# Mutational analysis of a minibinder against a Streptomyces MarR regulator

The target is a MarR family transcriptional regulator from Streptomyces, and the binder is a 65-residue minibinder.

Target sequence: MTTTPLKPLGYYLKALDALISEDFARTLSAHELTRRDWQVLHSLALQGPLARPVLSGLLEPFWEPGARILDEVAGALIARGRLTADGDTLALTEAGRRTHAEVATLVDAGRARLMRGLTDDDYLRTVTVLDRMTANLTPGR

Starting binder: SVSELIRYFLFFGFKAYGPSPEVLFKLLKRYAKGDPKLRKLIIKVYENYKRDGNISFFKEYLEER

Predicted structure:
């Protein structure tokens, strides 16, 4: 009849977060990237070249404030040939664009696996419900 | 604000298994509900993203605060 009863919400939230995070970490590690490396690469791939203060402002909410985090991350990526600097402006090299595209392709394939048998409406409804639950439990909401 | 939209768009690419571009732009339009000027901008950006694969169109708005 039924094989396994459904579990509480918290079980699935924890299980999915772990599975998704582990998959992403394997993909990044295979390309010798940290999550911060990826966030810099992805920002520049989508925006094109950006001045350091502009990029820092976009990323700081995700990194917790730190005095030299962007300089350290960008410096390492420059040393590895993934970024160039022209004064204050950072940009992807051709190699940086290739690395970004390879990781992006693997991420897209992972999304397809996750969504097997599901639709975009399923995704929208799921995140909409989770957003409301989060708001209900957030003080001042 | 436009900067918040850009961060929102980027945020979905910072983790694996973000929405498809089509779903992302539906979410962006929901964010801009009640702001016709912002909704028109989002539509233009989506069409450019579909064509070019980037959101560099937003770049000029990052220089205005």
């Amino acid at each position: 009849m039924t094989t396994t009863p459904l579990k509480p919400l918290g079980y699935y939230l924890k299980a999915l977060d772990a599975l998704i995070s582990e998959d992403f970490a394997r993909t990044l590690s295979a390309h010798e990237l940290t999550r911060r490396d990826w966030q810099v690469l992805h920002s520049l791939a989508l925006q094109g070249p950006l001045a350091r203060p502009v990029l820092s402002g976009l990323l700081e909410p995700f990194w917790e404030p730190g005095a030299r985090i962007l300089d350290e991350v960008a410096g390492a990526l420059i040393a590895r040939g993934r970024l160039t600097a022209d004064g204050d402006t950072l940009a992807l090299t051709e190699a940086g664009r290739r690395t970004h595209a390879e990781v992006a392709t693997l991420v897209d394939a992972g999304r397809a696996r996750l969504m097997r048998g599901l639709t975009d409406d399923d995704y929208l409804r799921t995140v909409t419900v989770l957003d409301r639950m989060t708001a209900n439990l957030t003080p001042g909401r | 604000s436009v900067s918040e939209l850009i961060r929102y768009f980027l945020f979905f690419g910072f983790k694996a298994y973000g929405p498809s571009p089509e779903v992302l732009f539906k979410l962006l339009k929901r964010y801009a509900k009640g702001d016709p000027k912002l909704r028109k901008l989002i539509i233009k950006v989506y069409e450019n993203y579909k064509r070019d694969g980037n959101i560099s169109f937003f770049k000029e708005y990052l220089e205005e605060r």

The target's largely helical site includes a hydrophobic patch around L46, L58 and F62, a mixed surface around D23, F24 and R111, and a helix bearing D120, Y123 and L124. All structures and outcomes here are computational predictions, and none has been measured experimentally. Mutations are made on the binder, and each design is compared with its parent, the best design so far.

## Binder positions near target F24, Q47 and L58

The first design carries K15->R, at a loop position that grazes target F24. The prediction flags a possible no-op for affinity. Arginine keeps both the charge and the marginal contact, and the starting binder remains the parent.

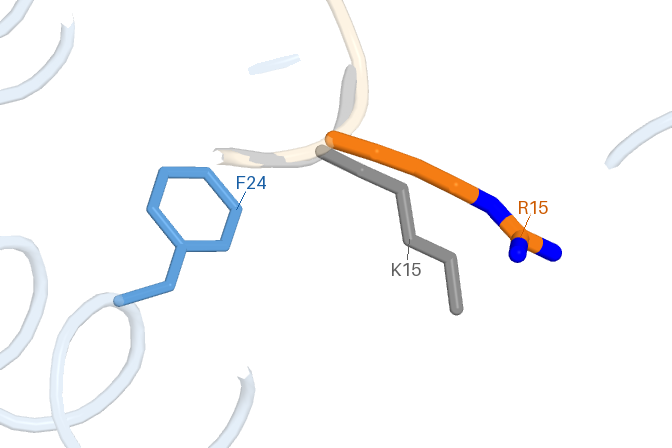
K15->R beside target F24, with the old side chain in gray, the new one in orange and the target in blue. The close-ups each come from a single predicted structure, whose polar contacts are dashed; some don't hold up in repeat predictions, and the text doesn't count them.

F58->L changes a loop residue in faint contact with target Q47. Predicted binding is flat against the parent. Leucine stays on the fringe of Q47, and although binder K59 now meets target L50, the mutation is not kept.

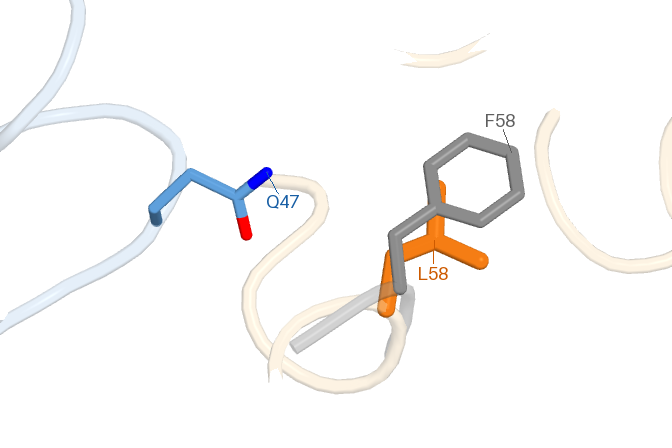
F58->L beside target Q47.

I6->V, L10->M and K15->Y come together. In the first helix, I6 rests on target L58 and L10 on target S43, L46 and L58, while K15 skims target F24. The modelled strength of binding persists, and the parent stays. Methionine covers the same residues as leucine, valine barely reaches the target, and tyrosine finds no steady partner. Gains and losses could be cancelling.

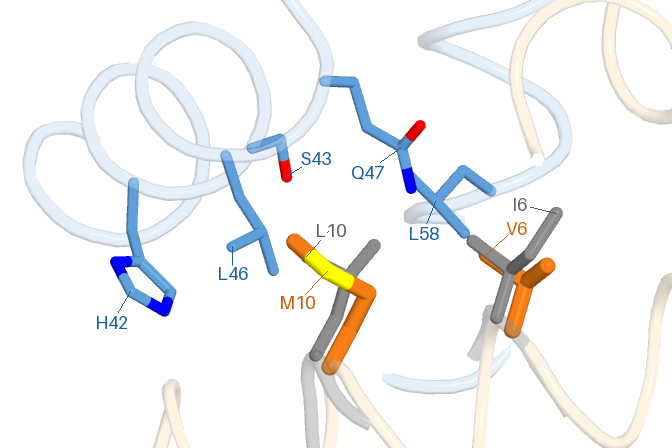
L10->M and I6->V with target H42, S43, L46, Q47 and L58.

K15->I puts a branched hydrophobic residue in place of the lysine near target F24. This is flagged as a possible no-op for predicted affinity and is not kept. Isoleucine makes no steady contact, suggesting that position 15 contributes little in this parent.

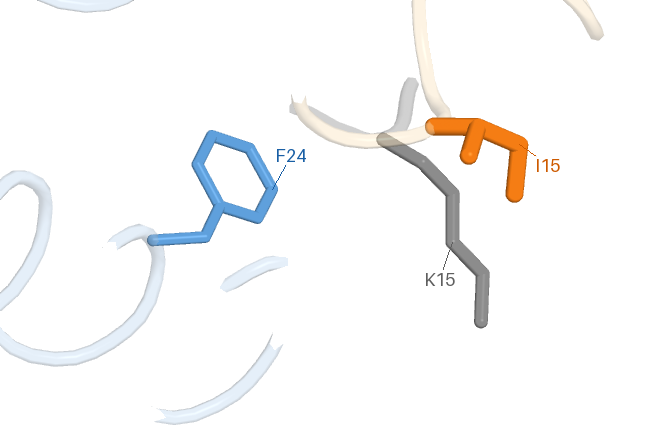
K15->I near target F24.

## Binder positions around target L46, L124 and D23

G53->V adds a side chain to a loop glycine that brushes target L46. Predicted binding is down against the parent. The variant cannot be placed reliably, so contacts offer no explanation. The loop may need a backbone shape that glycine adopts more easily than valine.

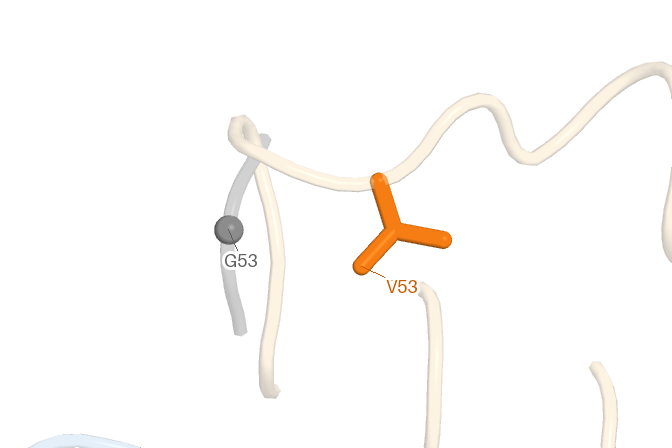
G53->V, with the variant laid onto the parent's pose.

L27->I alters a second-helix residue lying against target L124. The computed strength of binding holds, and the parent is unchanged. Isoleucine loosens the contact, but binder K26 now leans on L124, perhaps compensating.

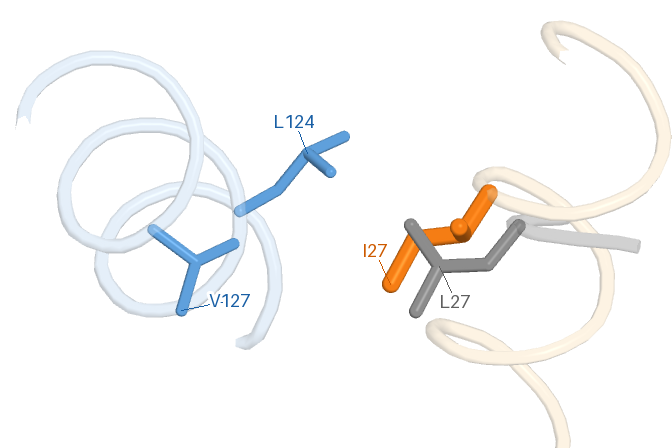
L27->I with target L124 and V127.

The next design combines K15->R, Y17->F and K59->R. K15 grazes target F24, and K59 hydrogen-bonds to the backbone of target P49. The loop residue Y17 sits among target I20, D23, G110, R111 and L114, with a hydrogen bond to D23. The prediction flags a possible no-op for affinity, and the set is not kept. Phenylalanine retains the packing without the D23 bond. Binder R59 adds contacts with target Q47 and L50, while R15 approaches the like charge of target R35, so opposing effects may be hidden.

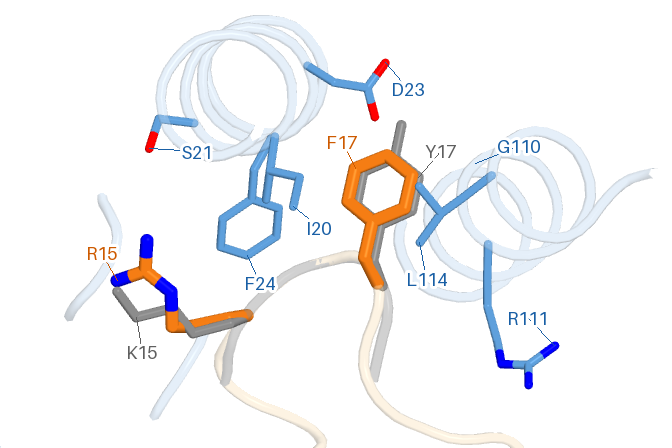
Y17->F and K15->R with target residues including I20, D23, F24 and R111.

V23->H replaces a second-helix valine that rests on target D120 and L124. Predicted binding is down against the parent. No reliable bound arrangement emerges, though a larger, polar ring plausibly fits poorly between the helices.

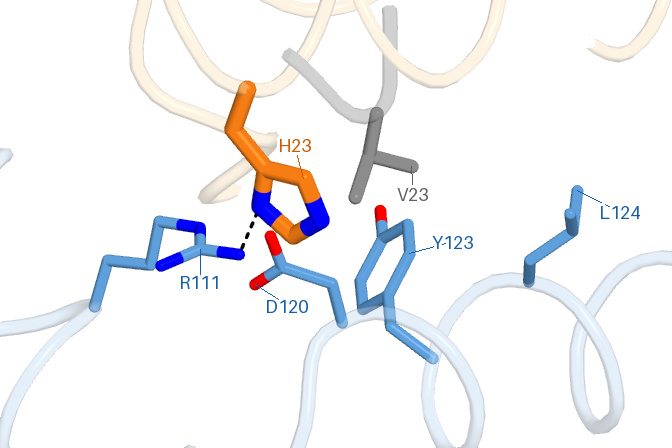
V23->H with target R111, D120, Y123 and L124.

## The binder's first helix and adjoining loop

G13->S, F14->L and E22->S are made together. The G13 backbone hydrogen-bonds to target W38, F14 lies against target Q39, H42, L59 and F62, and E22 has no steady partner. The prediction flags a possible affinity gain, and this design becomes the parent. Leucine keeps all of the phenylalanine's partners except L59, and the W38 bond is lost. Binder K15 now meets target F62, while Y17 gains target F24 and a hydrogen bond to T27. The loop may be better seated, but no single mutation can be credited.

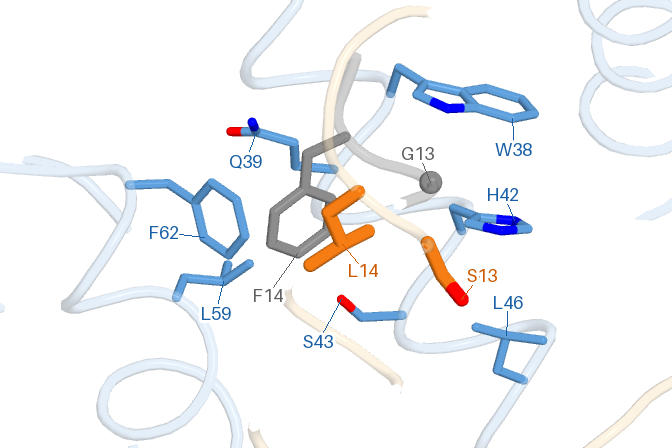
F14->L and G13->S with target residues including W38, Q39, H42 and F62.

L10->M is now made alone, in a parent whose L10 contacts only target L58. Predicted binding is up, and the mutation is carried forward. Methionine spans target S43, L46, Q47 and L58, probably helped by its length and flexibility. In the starting binder, leucine already reached most of these, which may explain why the earlier combination containing M10 showed no gain.

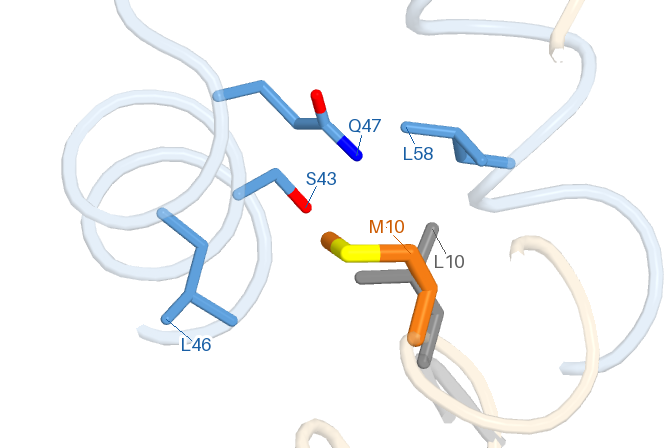
L10->M with target S43, L46, Q47 and L58.

Y17->F removes the hydroxyl from a tyrosine that now hydrogen-bonds to target D23, T27 and R113. For this variant, the modelled strength of binding shrinks. The ring keeps its packing, but those bonds disappear. The same mutation was tolerated earlier, possibly because the polar network was smaller then or because the accompanying mutations compensated.

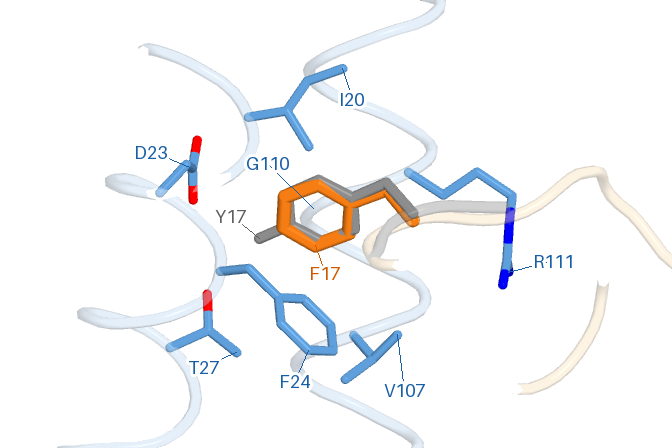
Y17->F with target residues including D23, F24, T27 and R111.

F12->L changes a first-helix residue with no steady target contact. The prediction flags a possible large affinity gain, and the design becomes the parent. Leucine makes no steady contact either, although binder K26 gains a salt bridge to target D120. The effect may be indirect, through the binder's own packing, as contacts at position 12 do not explain it.

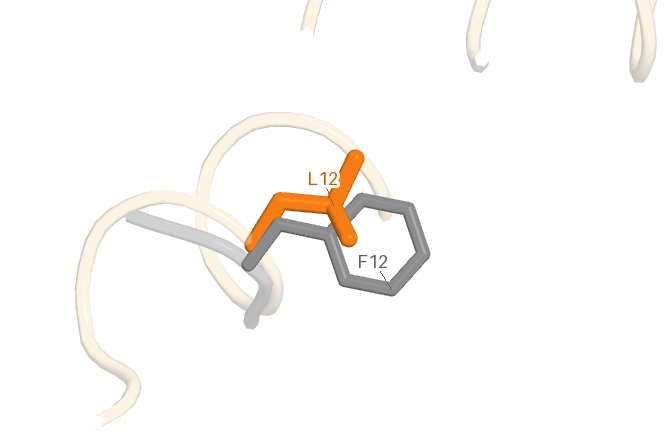
F12->L, with no target residue close enough to be drawn.

## Binder positions facing target D23 and D120

A16->P, Y17->H and V23->I are combined. A16 rests on target F24, Y17 hydrogen-bonds to target T27 and R113, and V23 fits against target D120, Y123 and L124. Predicted binding is sharply down against the parent. Histidine bonds to target D23 but loses T27, V107, R111 and R113. Isoleucine loses target L124, and proline adds target R35. The smaller ring is a plausible cause, though it is not isolated.

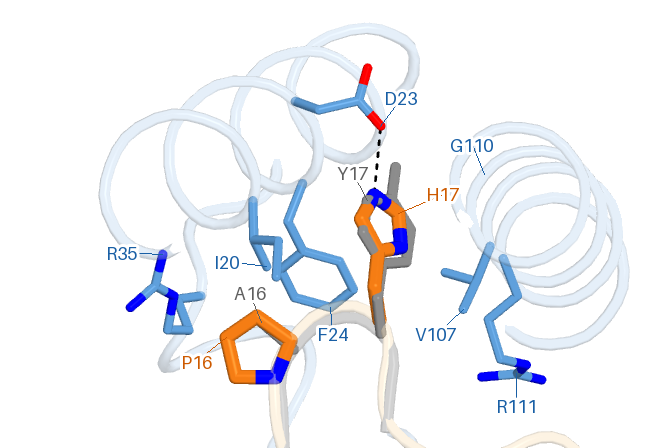
Y17->H and A16->P with target residues including D23, F24, R35 and R111.

V23->K places a long, charged side chain where valine meets target D120, Y123 and L124. The computed strength of binding shrinks greatly. Lysine forms a salt bridge with D120 but leaves L124, and binder R30 loses its hydrogen bond to target T128. As with histidine, the position appears to prefer a compact nonpolar residue.

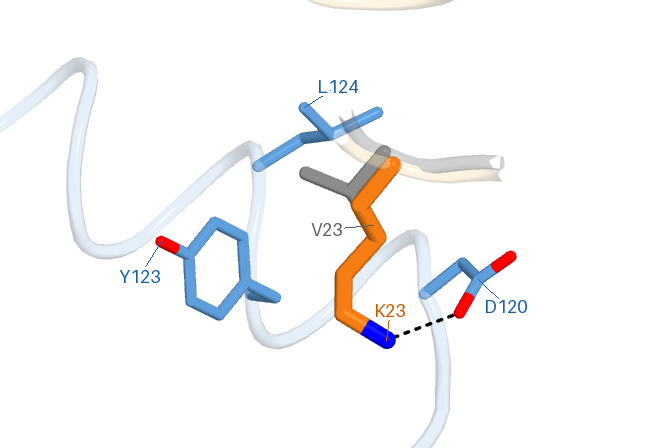
V23->K with target D120, Y123 and L124.

Y17->H returns with N54->T and Y61->A. Y17 bonds to target T27 and R113, the loop residue N54 lies on target L46, and Y61 has no steady target contact. The prediction flags a possible large affinity loss. Histidine sheds the same contacts as before, and threonine only skims target A45 and L46. The repeat points toward position 17, but removing the Y61 ring could also disturb the binder's fold.

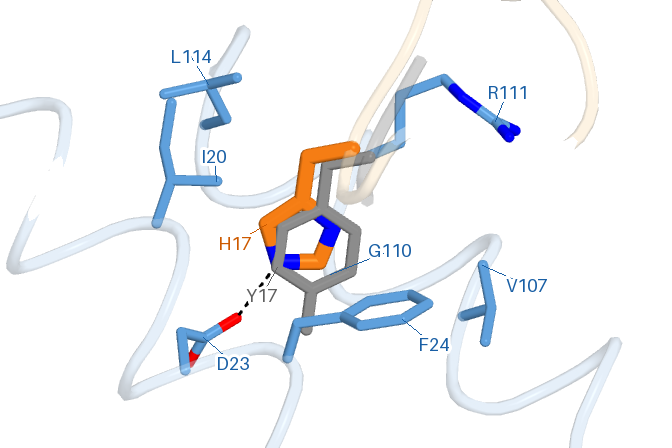
Y17->H with target residues including I20, D23, F24, V107 and R111.

## The target's hydrophobic patch and charged surfaces

R7->K, F58->L and K59->Y are made together. R7 lightly touches target G57 and L58, and F58 grazes target Q47. In the fourth helix, K59 bonds to the backbone of target P49 and rests on L50. Predicted binding is down against the parent. Tyrosine trades the P49 bond for one to Q47 and also reaches target V54. Binder K7 and L58 have no steady contact, and binder L62 loses target Q47 and L58, so the local gain may cost packing nearby.

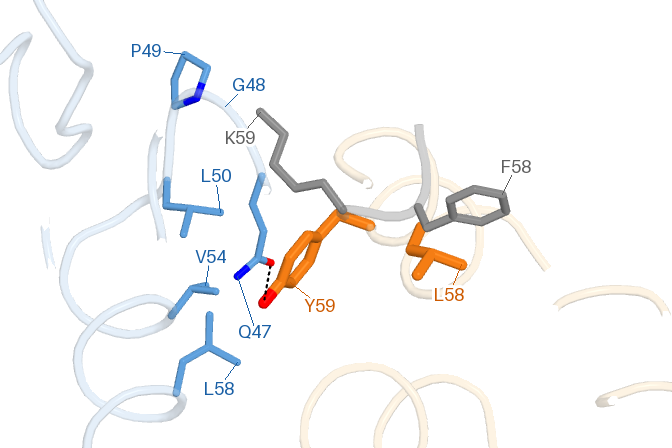
K59->Y and F58->L with target residues including Q47, P49, L50 and V54.

G18->N, V23->R and L62->R affect separate regions. The G18 backbone bonds to target R111, V23 meets target D120, Y123 and L124, and L62 covers target Q47, V54 and L58. The modelled strength of binding falls steeply. Asparagine touches R111 without the backbone bond, and binder R62 has no steady partner. Like lysine, R23 pairs with target D120 but leaves L124. Any of these changes could contribute.

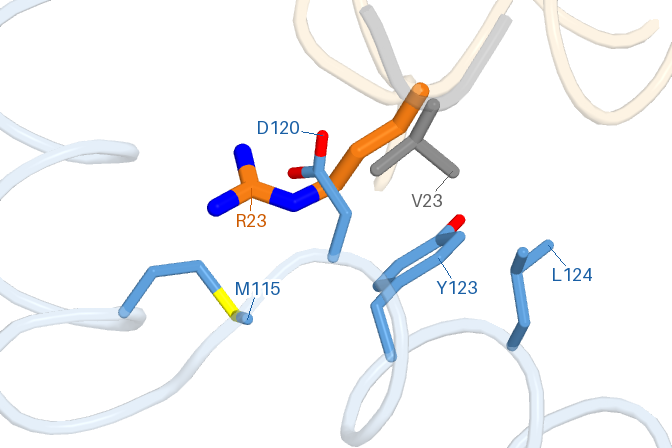
V23->R with target M115, D120, Y123 and L124.

M10->K replaces the methionine spanning target S43, L46, Q47 and L58. The prediction flags a possible large affinity loss. Lysine retains only L58, and binder S56 loses its backbone hydrogen bond with target L46. Both side chains are long and flexible, so the likely problem is a charge on a largely nonpolar patch.

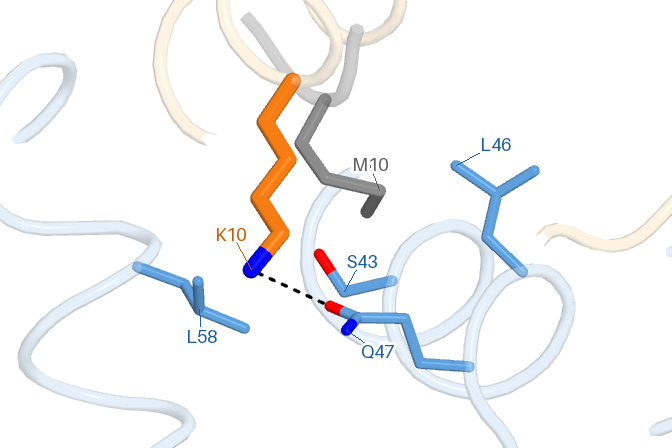
M10->K with target S43, L46, Q47 and L58.

Y17->R, K26->Q and N54->L are combined. Y17 bonds to target T27 and R113, K26 pairs with target D120 and leans on L124, and N54 rests on target L46. Predicted binding is far below the parent's. Arginine forms a salt bridge with target D23, but loses F24 and V107 and sits near the like charge of R113. Glutamine gives up the D120 salt bridge, while leucine keeps the L46 contact. Positions 17 and 26 are both plausible sources of the loss.

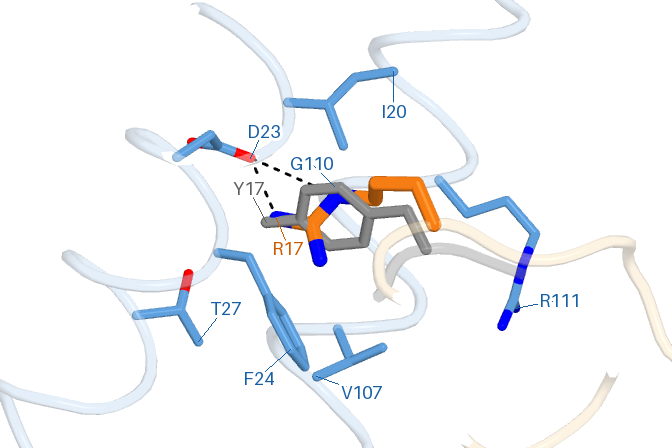
Y17->R with target residues including D23, F24, T27 and R111.

## The whole interface

The best design overall is the one produced by F12->L, which also carries L10->M, G13->S, F14->L and E22->S. It is predicted to bind far better than the starting binder, with a confidently modelled interface.

Final binder: SVSELIRYFMFLSLKAYGPSPSVLFKLLKRYAKGDPKLRKLIIKVYENYKRDGNISFFKEYLEER

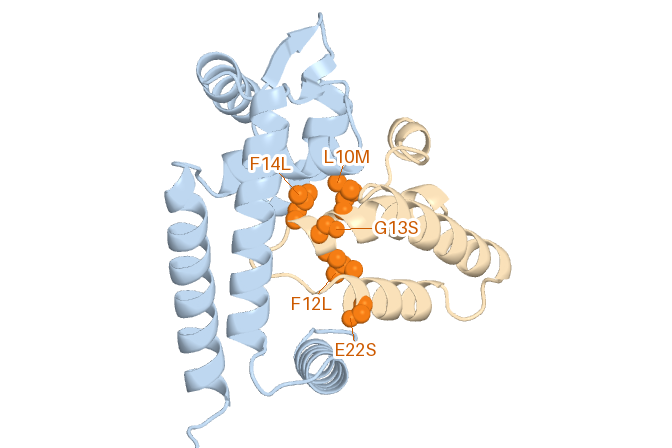
The final complex, with the target in pale blue, the binder in pale orange and the side chains that differ from the start as orange spheres.

The predictions favor nonpolar coverage of the target's L46, L58 and F62 patch by binder F9, M10, F11, L14 and L62, with methionine preferred over leucine or lysine at position 10. Backbone hydrogen bonds from binder I55 and S56 to target L46 border this patch. At binder position 17 they favor tyrosine, whose ring lies among target I20, F24, V107 and R111 while it bonds to T27 and R113. Against the target's D120 to L124 helix, they favor a compact valine at binder position 23, with K26 supplying the salt bridge. Leucine is preferred over phenylalanine at position 12, despite making no steady target contact.

The predictions disfavor lysine at binder position 10, large polar or charged residues at 23, valine at 53, and loss of the Y17 hydroxyl once its polar network has formed. Every mutated side chain that forms a new salt bridge here does so at the expense of packing, in a design predicted to bind far more weakly.